The starting design is a 68-residue minibinder whose two helices lie across the strands of single-stranded DNA-binding protein from Glaesserella parasuis. Every structure and binding effect described here is computed, not measured.

Target: MSSLNEVRIIGYVGQDPELRSTPNGDLVCNFSVATSEEWTDKISGEKMKHTEWHRVVLFRGLAEVAKNFLRKGSQVFVSGKLKTNKWTDANGIERAIVQIQGDNLILLGGNQSREPVSIQPQNASDVPDSDIPF

Starting design: GKEERIRIIRQMRAVEESFEDAKDAAYDEAKAEGGNSEAFDRSYRAQNVAQEERNRQMDELWERLAAQ

Predicted structure:
Amino acid sequence: MSSLNEVRIIGYVGQDPELRSTPNGDLVCNFSVATSEEWTDKISGEKMKHTEWHRVVLFRGLAEVAKNFLRKGSQVFVSGKLKTNKWTDANGIERAIVQIQGDNLILLGGNQSREPVSIQPQNASDVPDSDIPF
Amino acid sequence: GKEERIRIIRQMRAVEESFEDAKDAAYDEAKAEGGNSEAFDRSYRAQNVAQEERNRQMDELWERLAAQ
């Protein structure tokens, strides 16, 4: 049996990404990406906006790229796969959220021209790979 | 009617703004705690909870809007 689990989005980062470590010591970076549709509601005349918030998780080298180059408001392309993350919170409540585990990240614009950053454009994994575009 | 639709749509905007504020607050708290891995792990978890609540509220509002 075979299957396909693939997601691709283009959207805007909702918070500055920050690095953290998994219990196993792997670097991880989480951030949100907003995708939106807008229209005018014909009955009320109000401007409508439907926003889908995607939780993105990146590991190792991609996590470092996100931390170094993404800011709130950055436009990004992310591709990867859907994964459900489950945990029990401090109150004993079981929680679940669907995340995109990112396999590829491309900065499409936005905050890069406004930030003084060291350019680190092509290190998208914890093993350097000069052939990966970014 | 029209007035109820406007009220629902404005509530949707308010829910979205509250979610953005909750994310900012969780991030700011982690920075104030020193910005270490444990602080950002707690922030990540708090943001996931906030997103779950935002999604629940938005689902309810979309249902009410569809009933109009």

Helix 1 runs from the target's D41–M48 stretch, past W53, to Q15 and E18. Helix 2 returns over the target's R20, R55, W87 and I97. This design is the first baseline, and each new design is built on, and compared with, the best so far.

## Design 1: E16K + Q51E

Binder E16 hydrogen-bonds to target W53, while binder Q51 bonds to the W53 backbone and lies against target R55. Predicted binding is weaker with these changes. The lysine reaches the backbone of target K49 and the glutamate pairs with R55, but apparently neither makes up for the lost bonds to W53.

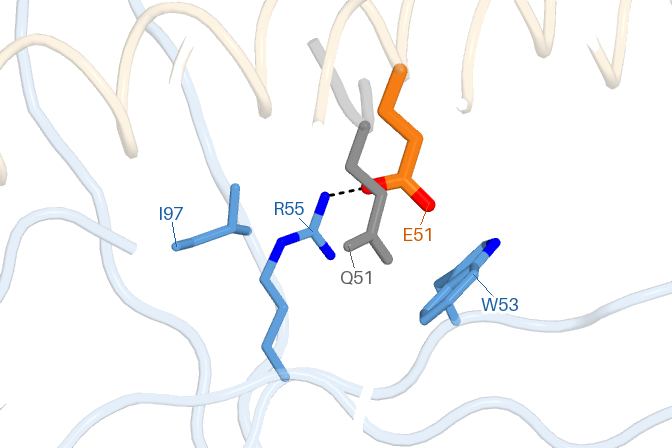
Q51E beside target W53, R55 and I97, with the old side chain gray, the new one orange and target residues blue. The close-ups each come from a single predicted structure, whose polar contacts are dashed; the discussion ignores those that don't recur across predictions.

## Design 2: N48S + E52R

Binder N48 hydrogen-bonds to target R55 and touches W87 and I97; binder E52 forms a salt bridge with target R95. The pair is predicted to destabilize the complex. Serine hardly reaches the old partners, and arginine brings positive charge close to R95. Either could be responsible.

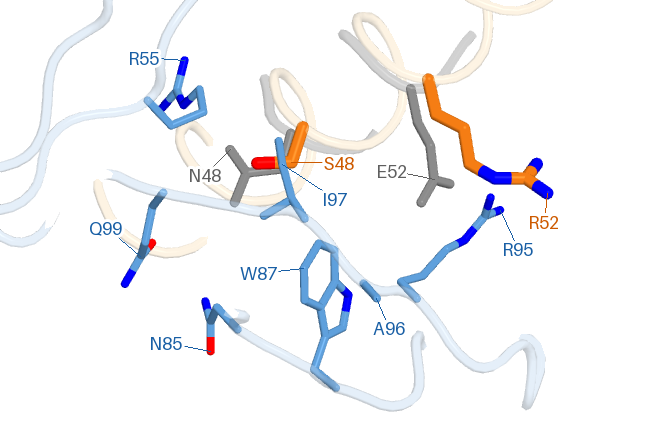
N48S + E52R with target R55, W87, R95 and I97.

## Design 3: E20W

Binder E20 rests against target W53. With tryptophan there, computed binding goes down sharply, and the binder cannot be placed reliably. The large ring probably lacks room.

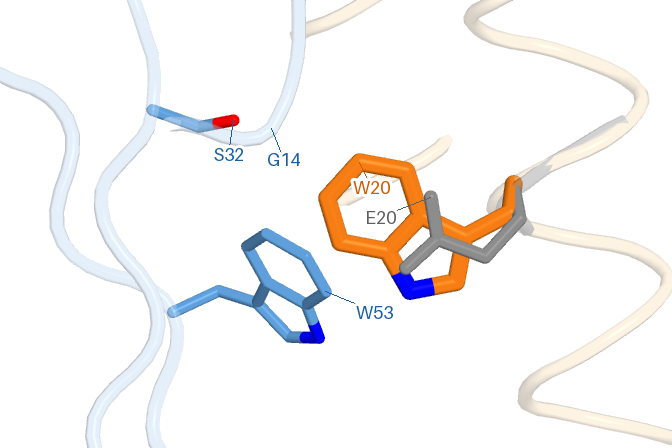
E20W overlaid on the baseline pose, near target G14, S32 and W53.

## Design 4: I9G + Y27F

Binder I9 sits against target D41, E46 and M48; binder Y27 covers target D16 and E18, hydrogen-bonding to the latter. This design scores far below the baseline, with an uncertain pose. Glycine removes a nonpolar side chain and tends to loosen helices, while phenylalanine lacks the bonding hydroxyl. Their effects cannot be separated.

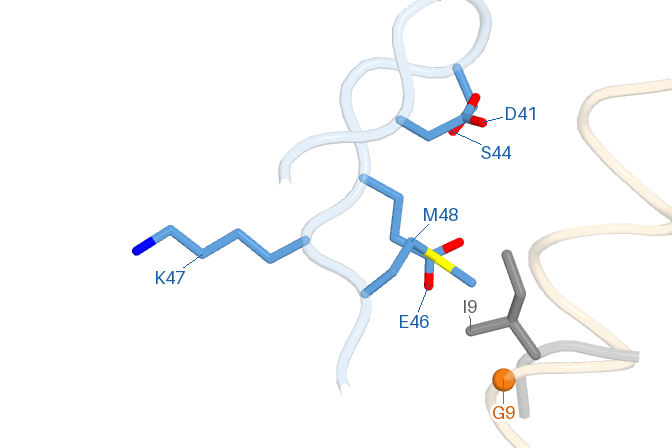
I9G near target D41, E46 and M48.

## Design 5: I9K + F40K

Lysines replace binder I9, beside target M48, and binder F40, which lies across target E18 and R20. They are expected to reduce affinity greatly, and no dependable pose emerges. Both sites may need nonpolar contact, despite the acidic residues nearby.

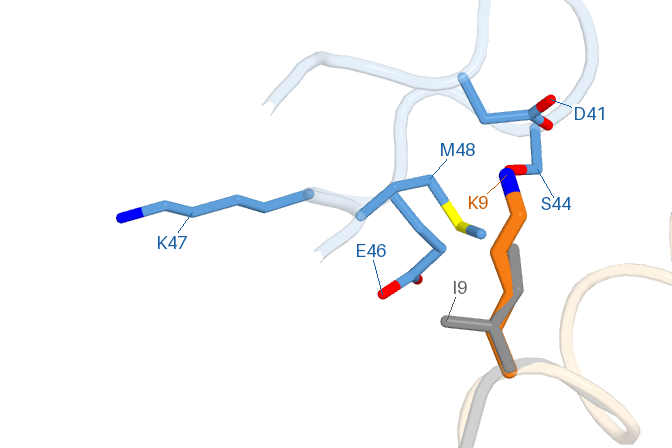
I9K overlaid on the baseline pose, near target D41, E46 and M48.

## Design 6: Y44W + E52M

Binder Y44 touches target R20, N30 and R55 and hydrogen-bonds to Q99; binder E52 pairs with target R95. These changes are predicted to stabilize the complex, and both enter the baseline. Tryptophan keeps N30, R55 and the Q99 bond, trading R20 for target F31 and F134. Methionine meets target I97. Broader nonpolar contact is a plausible reason, though neither change is tested alone.

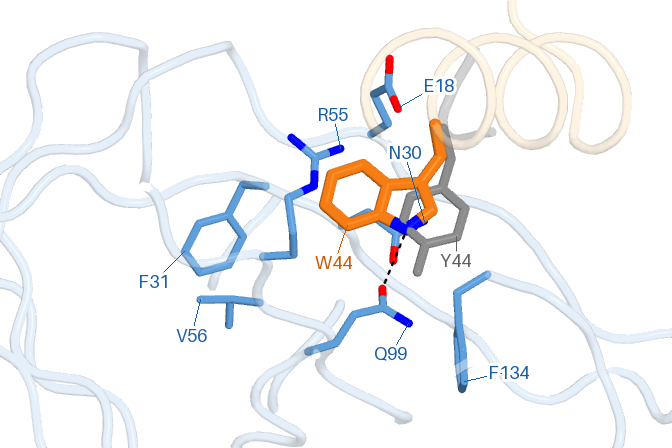
Y44W among target N30, F31, R55, Q99 and F134.

## Design 7: E16M + M52V

Binder E16 bonds to target W53, and binder M52 touches target I97. Computed binding hardly moves, so the baseline stays. The new methionine leans on target H50 and the valine on W87 and I97, perhaps offsetting the lost bond.

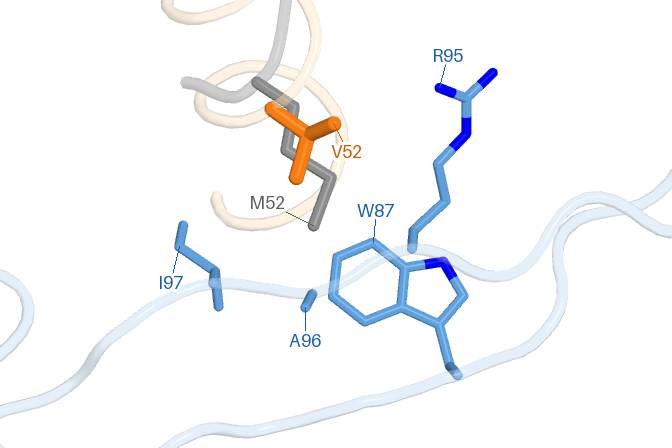
M52V near target W87, R95 and I97.

## Design 8: F40M + R45S

In this baseline, binder F40 contacts target E18 and binder R45 contacts target P133. Computed binding goes down. Methionine still meets E18 and serine bonds to target W87, so the contacts offer no clear explanation.

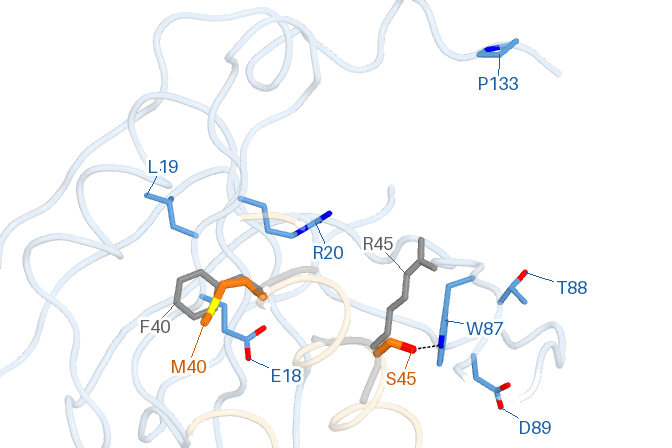
F40M + R45S with target E18, R20, W87 and P133.

## Design 9: D41W

Binder D41 now only grazes target R20 and P133. Its replacement is predicted to destabilize the complex severely, leaving the pose in doubt. A small acid probably suits the neighborhood of R20 better than a bulky ring does.

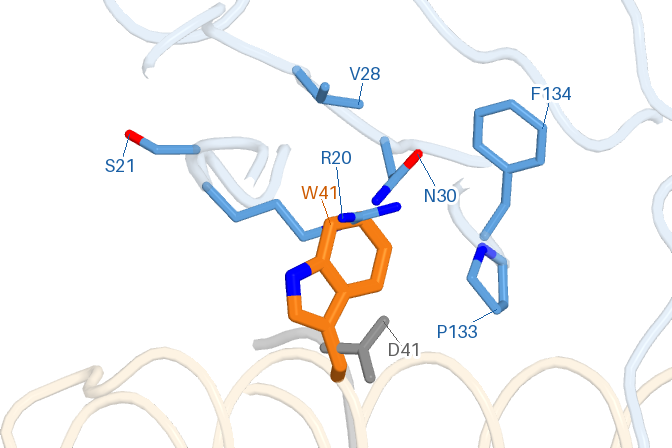
D41W overlaid on the baseline pose, near target R20, V28 and P133.

## Design 10: K23M

Binder K23 hydrogen-bonds to target S32 and lies along W53. Predicted binding is stronger with methionine, which is carried forward. It fits against target Q15 and W53, likely preserving lysine's long nonpolar reach without the cost of burying a charge.

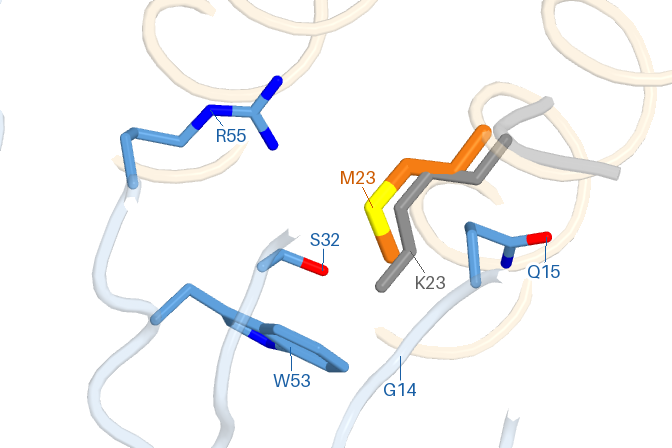
K23M among target Q15, S32 and W53.

## Design 11: R5E + Q51K

Binder R5 pairs with target D41 and touches I43; binder Q51 bonds to the backbone of target W53 and contacts R55 and I97. Predicted binding is far weaker, and the placement is unreliable. Each change could set like charges together: glutamate by target D41, lysine by target R55.

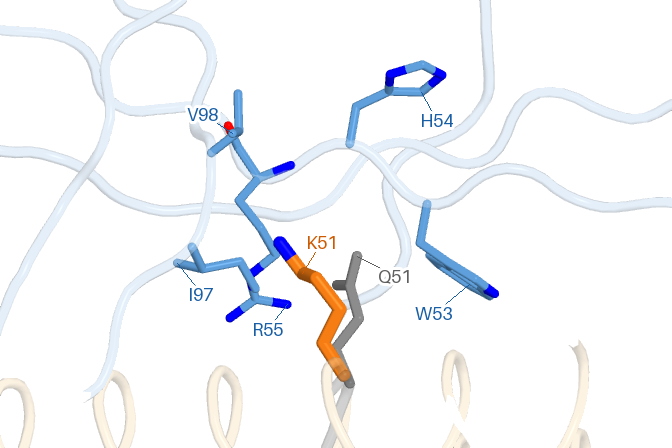
Q51K overlaid on the baseline pose, near target W53, R55 and I97.

## Design 12: E16S + F40W

Binder E16 bonds to target W53, and binder F40 rests on target E18. The result scores below the baseline. Tryptophan spans target E18 and R20, but serine finds no lasting partner, which may outweigh the added contact.

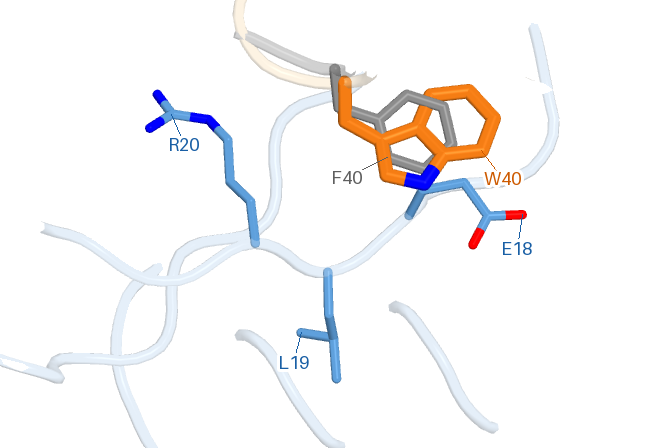
F40W beside target E18, L19 and R20.

## Design 13: M12I + Y27T

Binder M12 just brushes target M48, while binder Y27 covers target D16 and E18. Together the changes are expected to enhance affinity, and both join the baseline. Isoleucine makes no consistent target contact, and threonine meets target Q15. Binder K31 gains a salt bridge with target D16, and binder F40 extends over target L19 and R20, although some helix 1 contacts fade. The smaller threonine may let its neighbors settle closer, but its contribution is not isolated.

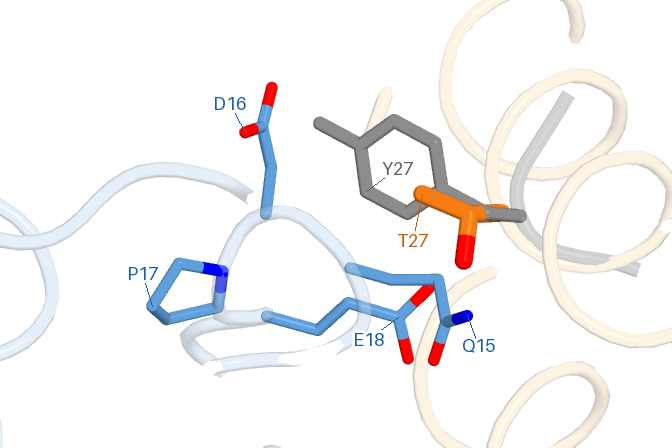
Y27T beside target Q15, D16 and E18.

## Design 14: D24N + M52D

Binder D24 bonds to target Q15 and pairs with K72; binder M52 touches target W87 and R95. Predicted binding is essentially unchanged, and neither change is kept. Asparagine retains only Q15, while aspartate forms a salt bridge with R95, so gain and loss may cancel.

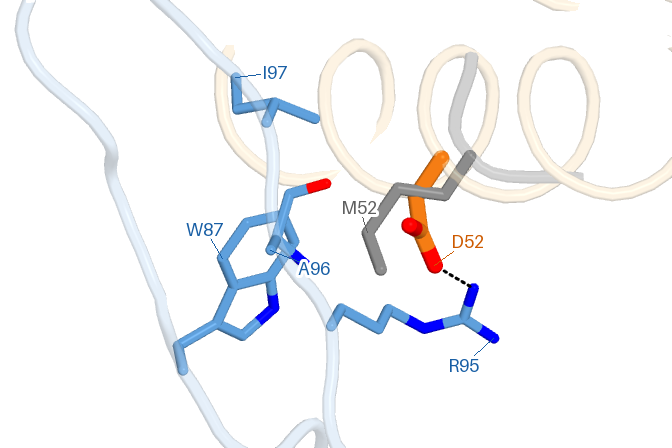
M52D near target W87, R95 and I97.

## Design 15: N48T + M52V

Binder N48 bonds to target R55 and touches W87 and I97; binder M52 meets target W87 and R95. This design scores about level with the baseline, which stands. Threonine preserves the R55 bond and both new residues touch W87, probably enough to fill the old roles.

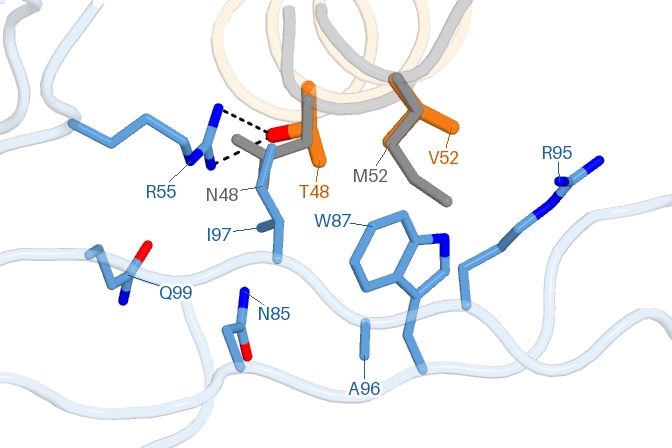
N48T + M52V with target R55, W87, R95 and I97.

## Design 16: E16S + N48Y

Binder E16 and N48 hydrogen-bond to target W53 and R55, respectively. Replacing them is expected to reduce affinity. Serine again lacks a steady contact, and tyrosine touches target W87 and I97 without bonding to R55. Either lost bond could matter.

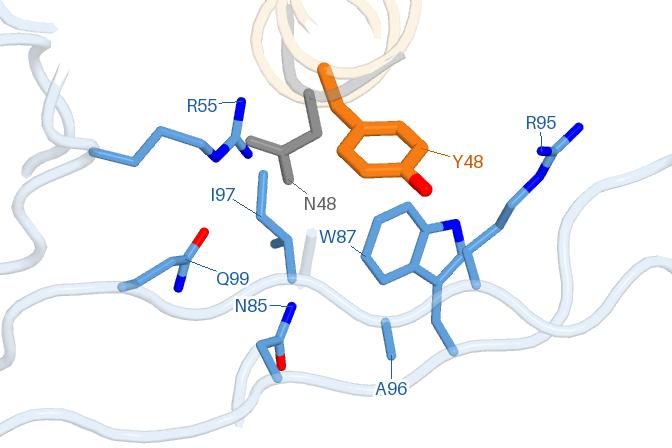
N48Y among target R55, W87 and I97.

## Design 17: D24S + R54K

Binder D24 engages target Q15 and K72, and binder R54 bonds to the backbone of target T51. Computed binding goes down. Serine keeps just a hydrogen bond to K72, and lysine scarcely reaches target T51 or W53. The shorter side chains seem to bridge these gaps less well.

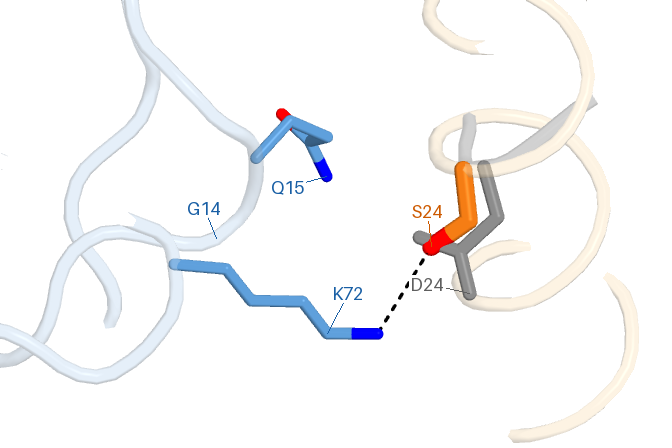
D24S near target G14, Q15 and K72.

## Design 18: D41W + N48E

Binder D41 pairs with target R20 in this baseline, and binder N48 bonds to target R55. The design scores far below the baseline. Tryptophan only skims target R20 and V28, while glutamate bonds to target N85 instead of R55. D41W alone caused a large predicted loss earlier, so it may explain much of this one.

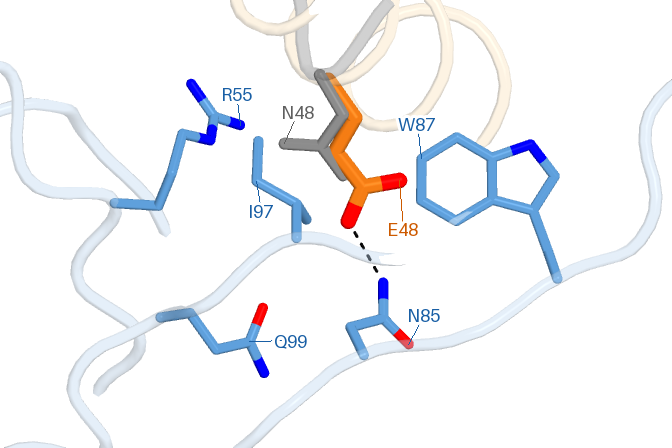
N48E among target R55, N85, W87 and I97.

## The final design

Design 13 is the best overall, carrying M12I + K23M + Y27T + Y44W + E52M. Its predicted binding is far stronger than the starting design's, and its interface is modelled with confidence.

Final design: GKEERIRIIRQIRAVEESFEDAMDAATDEAKAEGGNSEAFDRSWRAQNVAQMERNRQMDELWERLAAQ

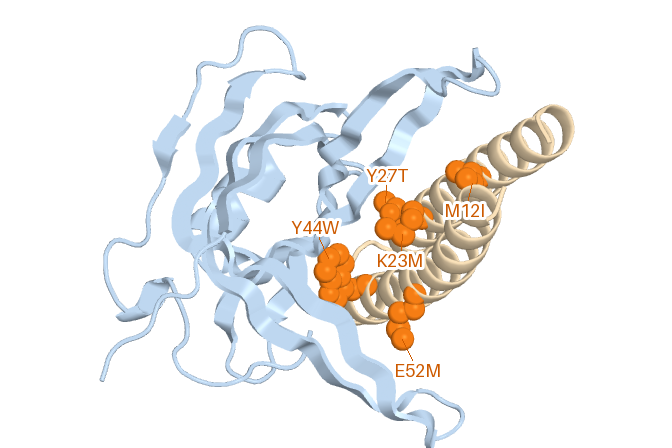
The final complex, with the target pale blue, the binder pale orange and the changed side chains as orange spheres.

## What this target wants

On binder helix 1, the predictions favor methionine at 23, the only gain traced to a single change. Evidence from paired changes supports R5 opposite target D41, nonpolar I9 against target M48, threonine at 27, and a side chain at 16 long enough to reach target W53 or H50.

On binder helix 2, they favor F40 over target E18–R20, a small acid at 41, and tryptophan at 44 beside target F31 and R55. Position 48 suits a compact side chain that bonds to target R55, such as asparagine or threonine. Binder Q51 and R54 appear worth keeping for their bonds to the target backbone. Position 52 is tolerant, accepting methionine, valine or aspartate.

The predictions argue most directly against tryptophan at binder positions 20 and 41. Less certainly, they discourage glycine or lysine at 9, serine at 16, and charges that match those of the facing target residues D41, R55 and R95.